# Mutating a minibinder against a DUF3168 protein

The target is a DUF3168 domain-containing protein from Alphaproteobacteria.

Target sequence: MTDTAFPLQEAAFAAIASDPTVQSLLGNPVRFYDVAPESPTFPFAVFGDWKTSAYAGLPGAFEHDIRIRIFSRYGGRKETRQIMSALHDVLHDAPLSAPGHRLVSMRFVFSDVFLRADRGSWDGIMRFRAVDEVLAE

Starting binder: GRDYDDAIPDFSASDKELEDLGMTQEEYDEIIELAEEQGLPAREIVQEIIAAYDLEGVSDYDEENDYDYISITNPEKPKAKPLLIKVYYKDN

The two are predicted to dock like this:
């Protein structure tokens, strides 16, 4: 049985990690994680909750609600917005190649930037919606 | 400051604005109420509206007037004006 979420997540990560603009902002190797380390270097980003569900009566097709969280200690919104812009450019309408899956669409849905004074950070959140199809053998 | 946990969105919206987003006032009010009953932070309530109606949203900052807002659009009605949700903070 083919995993419905992991191949797309790995493809998205590979695209993010190899992008030069993302690397200039999040470092190389990129500070983009599935689970953040205990004392991460700022700025960094993570995949947030990734929700996968059946797509609207189409067997073998799945809809993904993809969340990304961004953390910056720059004194304002600028660094977070730069990272979000780079991630948008990597993922929106991206032709990601995930083994055993055909990506039907990858679309930006939502972004927000806000201050977390308790952490001393300007956080970003991004949401993308993807639809993919598990290919028959 | 303008902390995430202190954000108070102004959900005021006209019937016309909501019609362009594909919903009625009753549907809009209900989704907000249900999200509040779930204990979602105020700004995450906006995300629930966006998800429920296949909308798009971007937050931004109006430097001239010094407030944050979330712009909500319907990708199926690109000529409609966005609904702007101004965001206020309770400790400022």
């Amino acid at each position: 049985m083919t995993d419905t979420a992991f191949p797309l997540q790995e493809a998205a990560f590979a695209a993010i990690a190899s992008d030069p603009t993302v690397q200039s902002l999040l470092g190389n190797p990129v500070r983009f994680y599935d689970v953040a380390p205990e004392s991460p270097t700022f700025p960094f980003a993570v995949f947030g909750d990734w929700k996968t569900s059946a797509y609207a009566g189409l067997p073998g097709a799945f809809e993904h609600d993809i969340r990304i969280r961004i953390f910056s200690r720059y004194g304002g919104r600028k660094e977070t917005r730069q990272i979000m812009s780079a991630l948008h450019d990597v993922l929106h309408d991206a032709p990601l190649s995930a083994p055993g899956h055909r990506l039907v669409s990858m679309r930006f849905v939502f972004s927000d930037v806000f201050l977390r004074a308790d952490r001393g950070s300007w956080d970003g959140i991004m949401r993308f919606r993807a639809v993919d199809e598990v290919l028959a053998e | 400051g303008r902390d995430y946990d202190d954000a108070i969105p102004d959900f005021s919206a006209s019937d016309k604005e909501l019609e362009d987003l594909g919903m009625t006032q009753e549907e809009y009010d209900e989704i907000i109420e249900l999200a509040e009953e779930q204990g979602l932070p105020a700004r995450e309530i906006v995300q629930e509206i966006i998800a429920a109606y296949d909308l798009e949203g971007v937050s931004d900052y109006d430097e001239e007037n010094d407030y944050d807002y979330i712009s909500i659009t319907n990708p199926e009605k690109p000529k409609a004006k966005p609904l702007l949700i101004k965001v206020y903070y309770k400790d400022n």

All structures and binding changes here are computed, not measured.

1. Q47M and A51V alter a binder helix. Gln47 rests on target Phe110 and hydrogen-bonds to target Arg127, while Ala51 makes no lasting contact. With both introduced, the predicted verdict is weaker binding, so the starting design remains the current lead. No reliable binding pose emerges. Methionine cannot replace glutamine's hydrogen bond, though Val51 may share the blame.

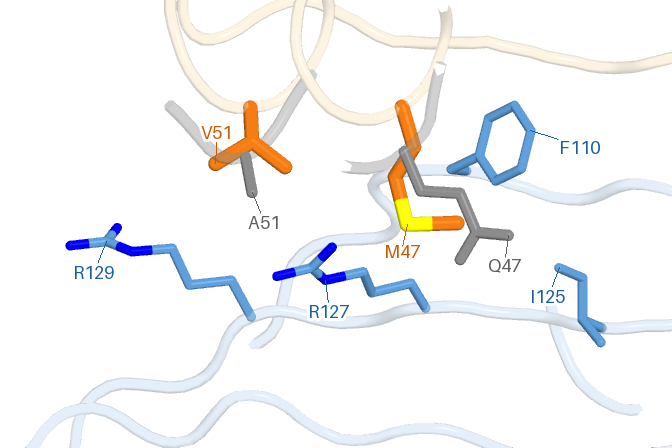
Q47M and A51V near target Phe110 and Arg127, with old side chains gray, new ones orange and target residues blue. Throughout, dashed lines are the polar contacts of just the one model drawn; the text goes by what most predictions agree on, which may be fewer bonds.

2. E56Q replaces a strand glutamate that salt-bridges target Arg107 and touches Val109, while V87L lies outside the interface. Checked computationally, the pair looks like an upgrade and becomes the current lead. Gln56 hydrogen-bonds to target Phe108's backbone, and binder Tyr4 loses its backbone bond to target Leu115. The neutral amide may suit this strand edge, but neither mutation is tested alone.

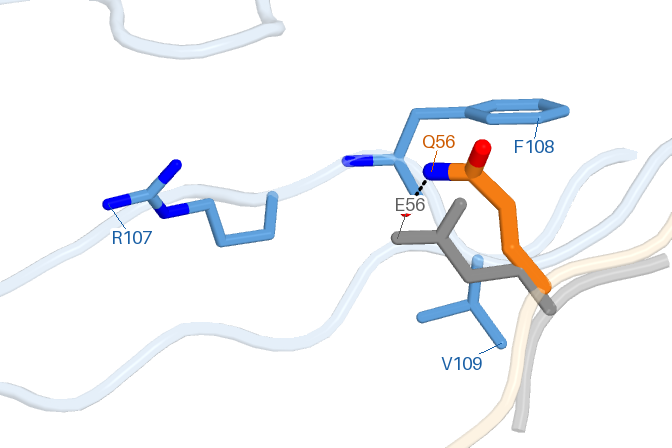
E56Q beside target Arg107, Phe108 and Val109.

3. G57N and Y61R follow. Gly57 pairs backbone to backbone with target Val109 and Ser111, and Tyr61 leans on target Arg77. This variant is predicted to engage the target far less strongly than the current lead. It finds no dependable pose, perhaps because asparagine crowds the paired strands or Arg61 repels target Arg77.

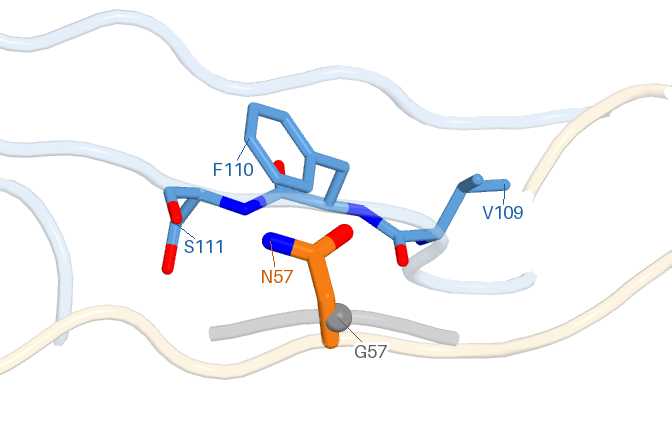
G57N overlaid on the earlier pose, near target Val109, Phe110 and Ser111.

4. E37K, P41A, R43W and S59G arrive together. Glu37 and Pro41 have no steady target contacts, Arg43 salt-bridges target Asp112, and Ser59 hydrogen-bonds to target Ser111, Asp112 and Val113. For predicted binding, the set is beneficial and becomes the current lead. Trp43 lies against target Ile125, Gly59 keeps the backbone bond to Ser111, and binder Tyr4 now engages Asp112. Nonpolar packing may repay the lost salt bridge, although credit cannot be divided.

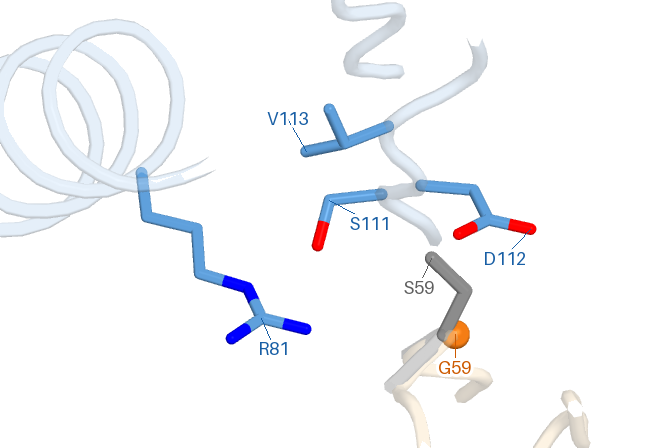
S59G among target Arg81, Ser111, Asp112 and Val113.

5. L55F enlarges a loop leucine that grazes target Val109, and Q56E removes the glutamine bonded to target Phe108's backbone. The modelled effect is to leave binding about as it is, and the current lead stays. Glu56 regains its salt bridge to target Arg107, while Phe55 only brushes the surface. Position 56 may accept either polar arrangement.

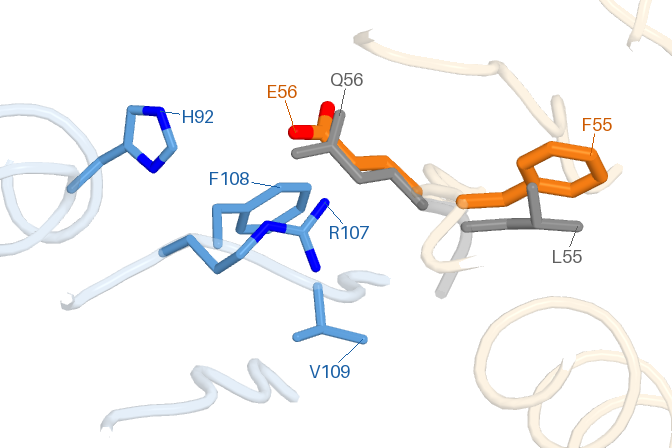
Q56E and L55F near target Arg107, Phe108 and Val109.

6. R2L removes an arginine near the like-charged target Arg77, and Q47F replaces the glutamine on target Phe110 and Arg127. Together they give a severely compromised predicted affinity. Leu2 skims target Leu115. Phe47 still touches Arg127 but loses the hydrogen bond and Phe110, and binder Trp43 leaves target Ile125. Those losses plausibly outweigh any relief from charge repulsion.

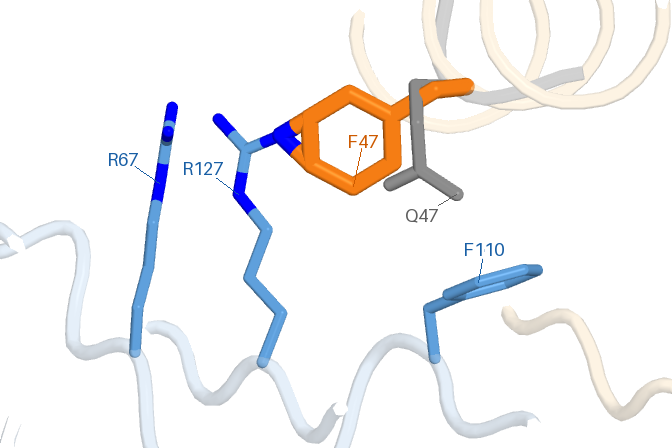
Q47F beside target Arg67, Phe110 and Arg127.

7. Next come Q47R, D60E, Y61F and I70V. Gln47 and Ile70 both contact target Phe110, Asp60 salt-bridges target Arg81, and Tyr61 rests on target Arg77. If all are introduced, the forecast is sharply impaired binding, with no trustworthy pose. Putting arginine beside target Arg127 is a suspect, though the conservative swaps could matter too.

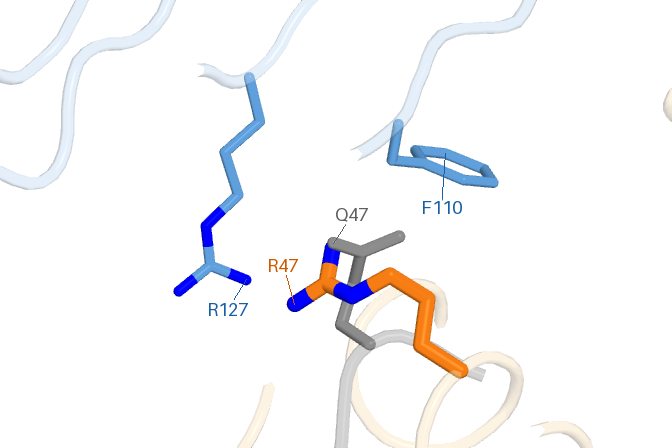
Q47R beside target Phe110 and Arg127.

8. L55M changes the leucine skirting target Val109, and V58N replaces a strand valine packed against target Phe108. In silico, this looks like a downgrade. Met55 remains peripheral, while Asn58 trades the Phe108 contact for a hydrogen bond to target Ser111. That bond probably fails to repay the lost hydrophobic packing.

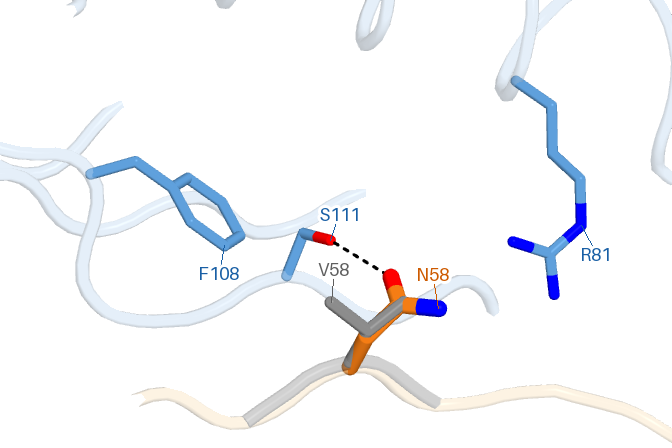
V58N near target Arg81, Phe108 and Ser111.

9. Q47M returns with G57S, altering the glutamine on target Phe110 and Arg127 and the glycine paired with target Val109 and Ser111. The variant is expected to bind much less strongly than the current lead, and its placement is uncertain. The drop exceeds that in trial 1, hinting that serine adds crowding, although the backgrounds differ.

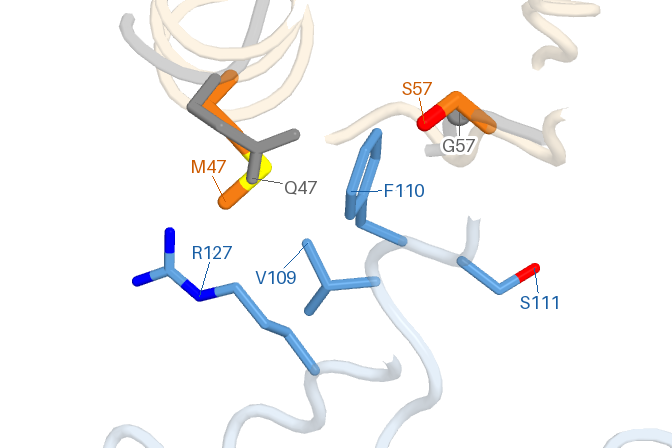
G57S and Q47M near target Val109, Phe110, Ser111 and Arg127.

10. R2Y, D54E, L55Y and G57F are combined. Arg2 sits near target Arg77, Asp54 and Leu55 graze target Arg129 and Val109 respectively, and Gly57 pairs with the target strand. For modelled binding, the combination is highly detrimental. No convincing complex forms, conceivably because a phenyl ring cannot fit where glycine sat.

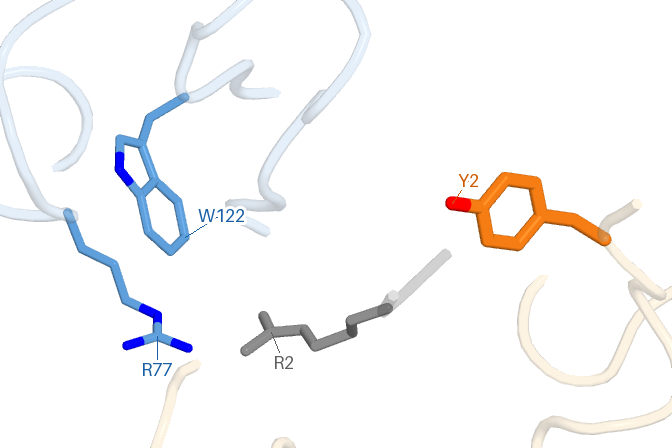
R2Y overlaid on the earlier pose, near target Arg77 and Trp122.

11. Q47M, Q56S, G59D and D68L replace residues bonded to target Arg127, Phe108, Ser111 and Arg77, respectively. Their predicted effect is to weaken binding greatly, leaving no reliable pose. Leucine cannot keep Asp68's salt bridge, and Asp59 would bring negative charge near target Asp112. Either could contribute.

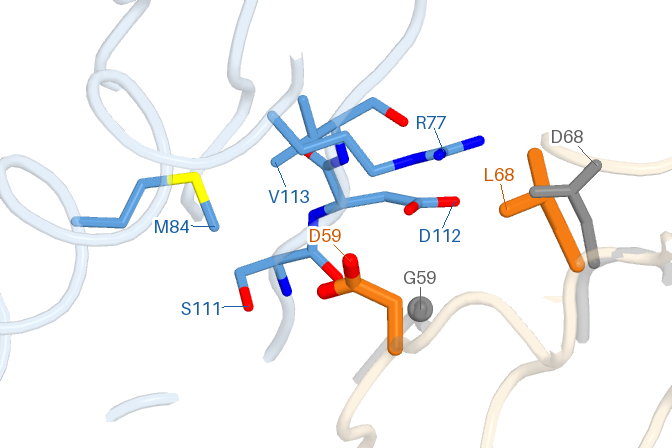
G59D and D68L overlaid on the earlier pose, near target Arg77, Ser111 and Asp112.

12. Y4L replaces a loop tyrosine that hydrogen-bonds to target Asp112 and packs against it and Phe114. D60W removes the salt bridge to target Arg81. Introduced together, they leave computed affinity badly compromised and the pose unresolved. Losing polar anchors at separate sites is a likely explanation.

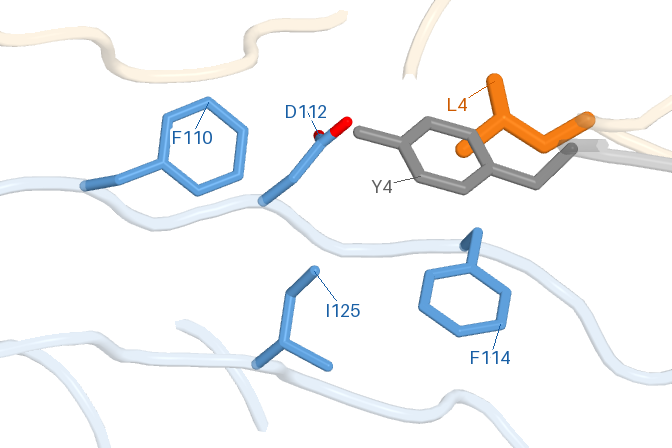
Y4L near target Phe110, Asp112, Phe114 and Ile125.

13. E36K, L55F, G57S and G59T come next. Glu36 has no stable contact, Leu55 brushes target Val109, and both glycines bond to the target's backbone. With these in place, the predicted verdict is major impairment, without a credible pose. Phe55 appears tolerated in trial 5, so suspicion falls on the side chains added along the pairing strand.

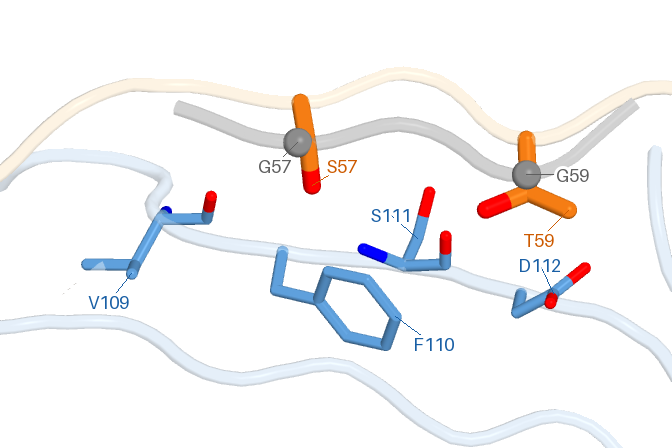
G57S and G59T overlaid on the earlier pose, along target Val109 to Asp112.

14. R2F replaces the arginine near target Arg77, and D54N neutralizes an aspartate just reaching target Arg129. Checked computationally, this looks like a steep downgrade. Phe2 grazes target Leu115, Asn54 still brushes Arg129, and binder Ile50 regains contact with target Phe110. Lost attraction to Arg129 may matter, but the contacts do not explain so large a drop.

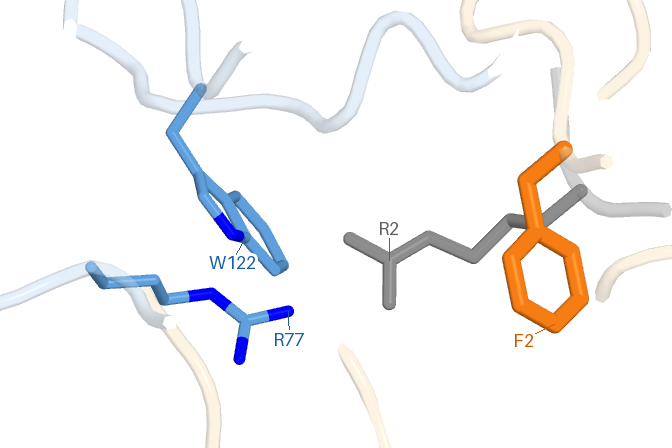
R2F near target Arg77 and Trp122.

15. Q47L, Q56E, G57A and D68E alter residues bonded to target Arg127, Phe108, the Val109 and Ser111 backbone, and Arg77, respectively. The variant is predicted to engage far more weakly than the current lead. Yet much survives: Ala57 keeps the strand pairing and touches target Phe110, Glu68 keeps the salt bridge, and Glu56 rests on Val109. Leu47 still packs but cannot hydrogen-bond to Arg127. That loss, or strain from alanine's methyl group, may be responsible.

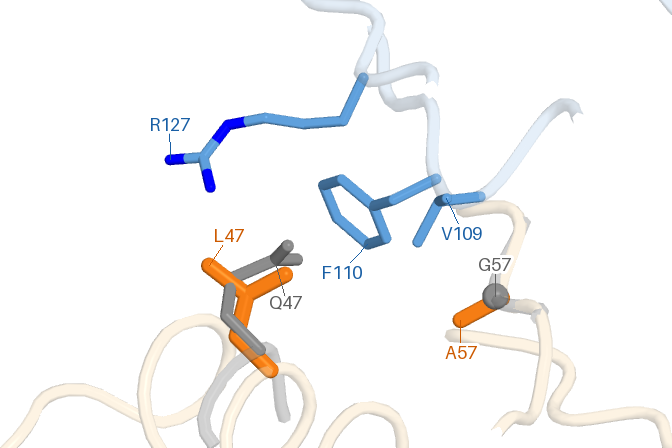
G57A and Q47L near target Val109, Phe110 and Arg127.

16. Q56E and G59S restore starting residues where glutamine bonds to target Phe108 and glycine to target Ser111. For predicted binding, the reversal is strongly detrimental, and no firm pose remains. Trial 5 tolerates Glu56 alongside Phe55, which points toward serine. Since Ser59 fits the starting design, any penalty presumably depends on the other mutations carried since.

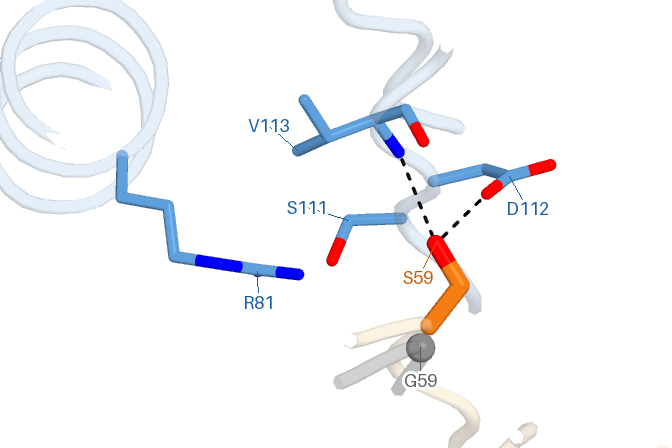
G59S among target Arg81, Ser111, Asp112 and Val113.

17. L55Y replaces the leucine grazing target Val109, and K77N changes a binder loop lysine with no steady target contact. Their computed effect is to strengthen binding, making this the current lead. Tyr55 still only skims Val109 and Asn77 gains no lasting partner, so these contacts leave the gain unexplained.

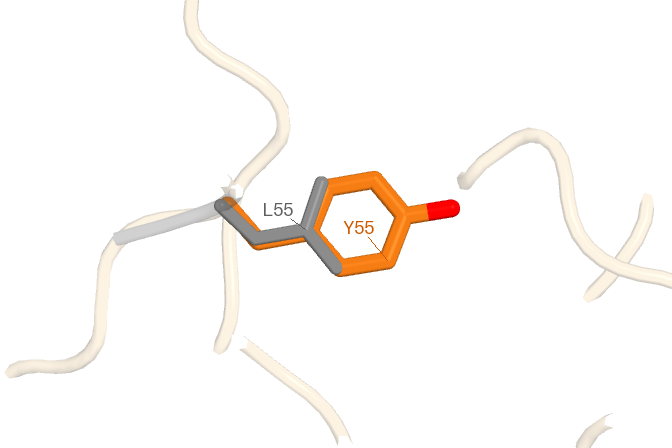
L55Y, with no target residue close enough to draw.

18. V58F, G59K, Y61P and D68N are combined. Val58 packs against target Phe108, Gly59 bonds to target Ser111, and Tyr61 and Asp68 both engage target Arg77. With all four, predicted affinity is heavily compromised and no pose can be trusted. Proline may distort the strand, while lysine and asparagine make the binder less negative opposite the target's arginines.

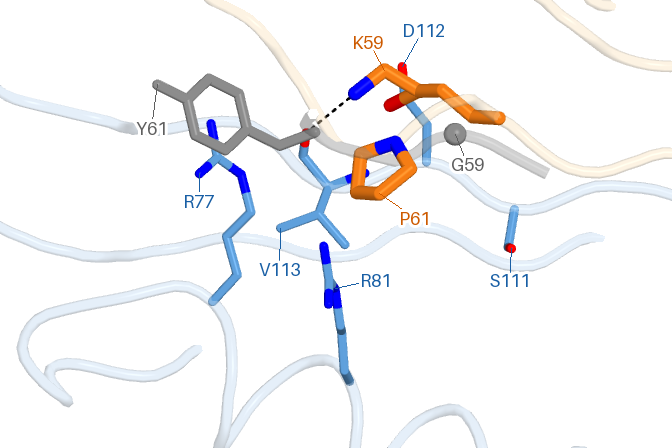
G59K and Y61P near target Arg77, Arg81, Ser111 and Asp112.

19. Y4W enlarges the tyrosine on target Asp112 and Phe114, and V58Y enlarges the valine on target Phe108. If both are introduced, the predicted verdict is much weaker binding. Trp4 retains tyrosine's contacts and adds target Phe110, but Tyr58 loses Phe108 and binder Trp43 loses target Ile125. The larger rings probably disturb the surrounding fit.

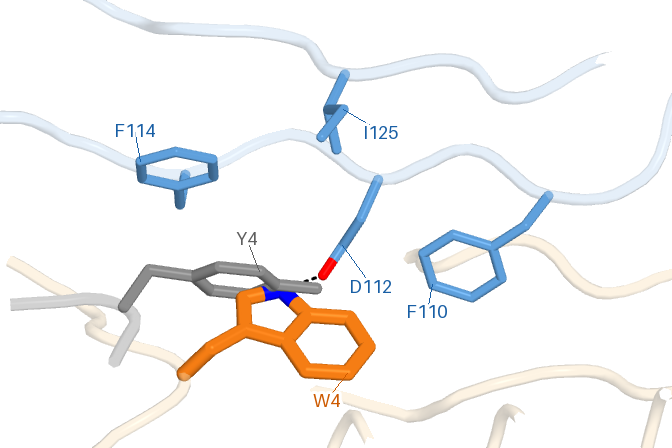
Y4W near target Phe110, Asp112, Phe114 and Ile125.

The best design overall comes from trial 17. It carries E37K, P41A, R43W, L55Y, E56Q, S59G, K77N and V87L, and is predicted to bind far better than the start, with a confidently modelled interface.

Final binder: GRDYDDAIPDFSASDKELEDLGMTQEEYDEIIELAEKQGLAAWEIVQEIIAAYDYQGVGDYDEENDYDYISITNPENPKAKPLLIKLYYKDN

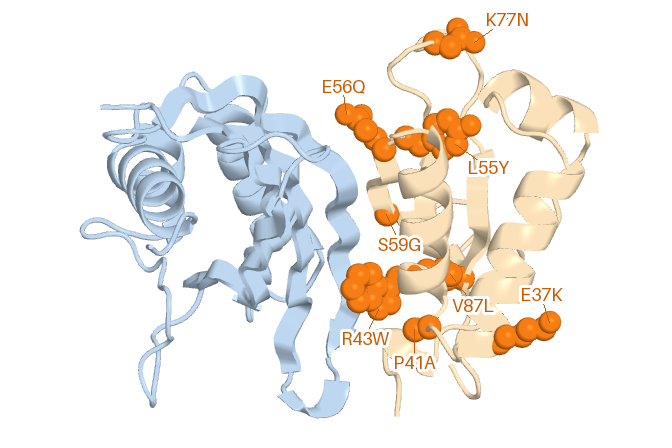
The final complex, with the target pale blue, the binder pale orange and side chains that differ from the start as orange spheres.

What does this target want? The predictions favor a binder strand paired closely with target Val109 and Ser111, with glycine at binder positions 57 and 59 and a compact hydrophobic Val58 against target Phe108. Binder position 56 appears to accept glutamine or glutamate.

Around that strand, they favor binder Gln47, which both packs against target Phe110 and hydrogen-bonds to Arg127. Binder Ile70 also covers Phe110, Trp43 meets target Ile125, and Tyr4 engages target Asp112 and Phe114. Acidic binder residues answer the target's arginines: Asp54 with Arg129, Asp60 with Arg81, and Asp68 with Arg77, where binder Tyr61 also rests.

The predictions argue against adding side chains at those glycines, replacing Gln47, making position 58 polar or bulky, or removing the acidic partners. Every variant replacing binder Arg2 also fares poorly, despite its like-charged neighbor. Because mutations always come in groups, these preferences remain inferences about individual positions.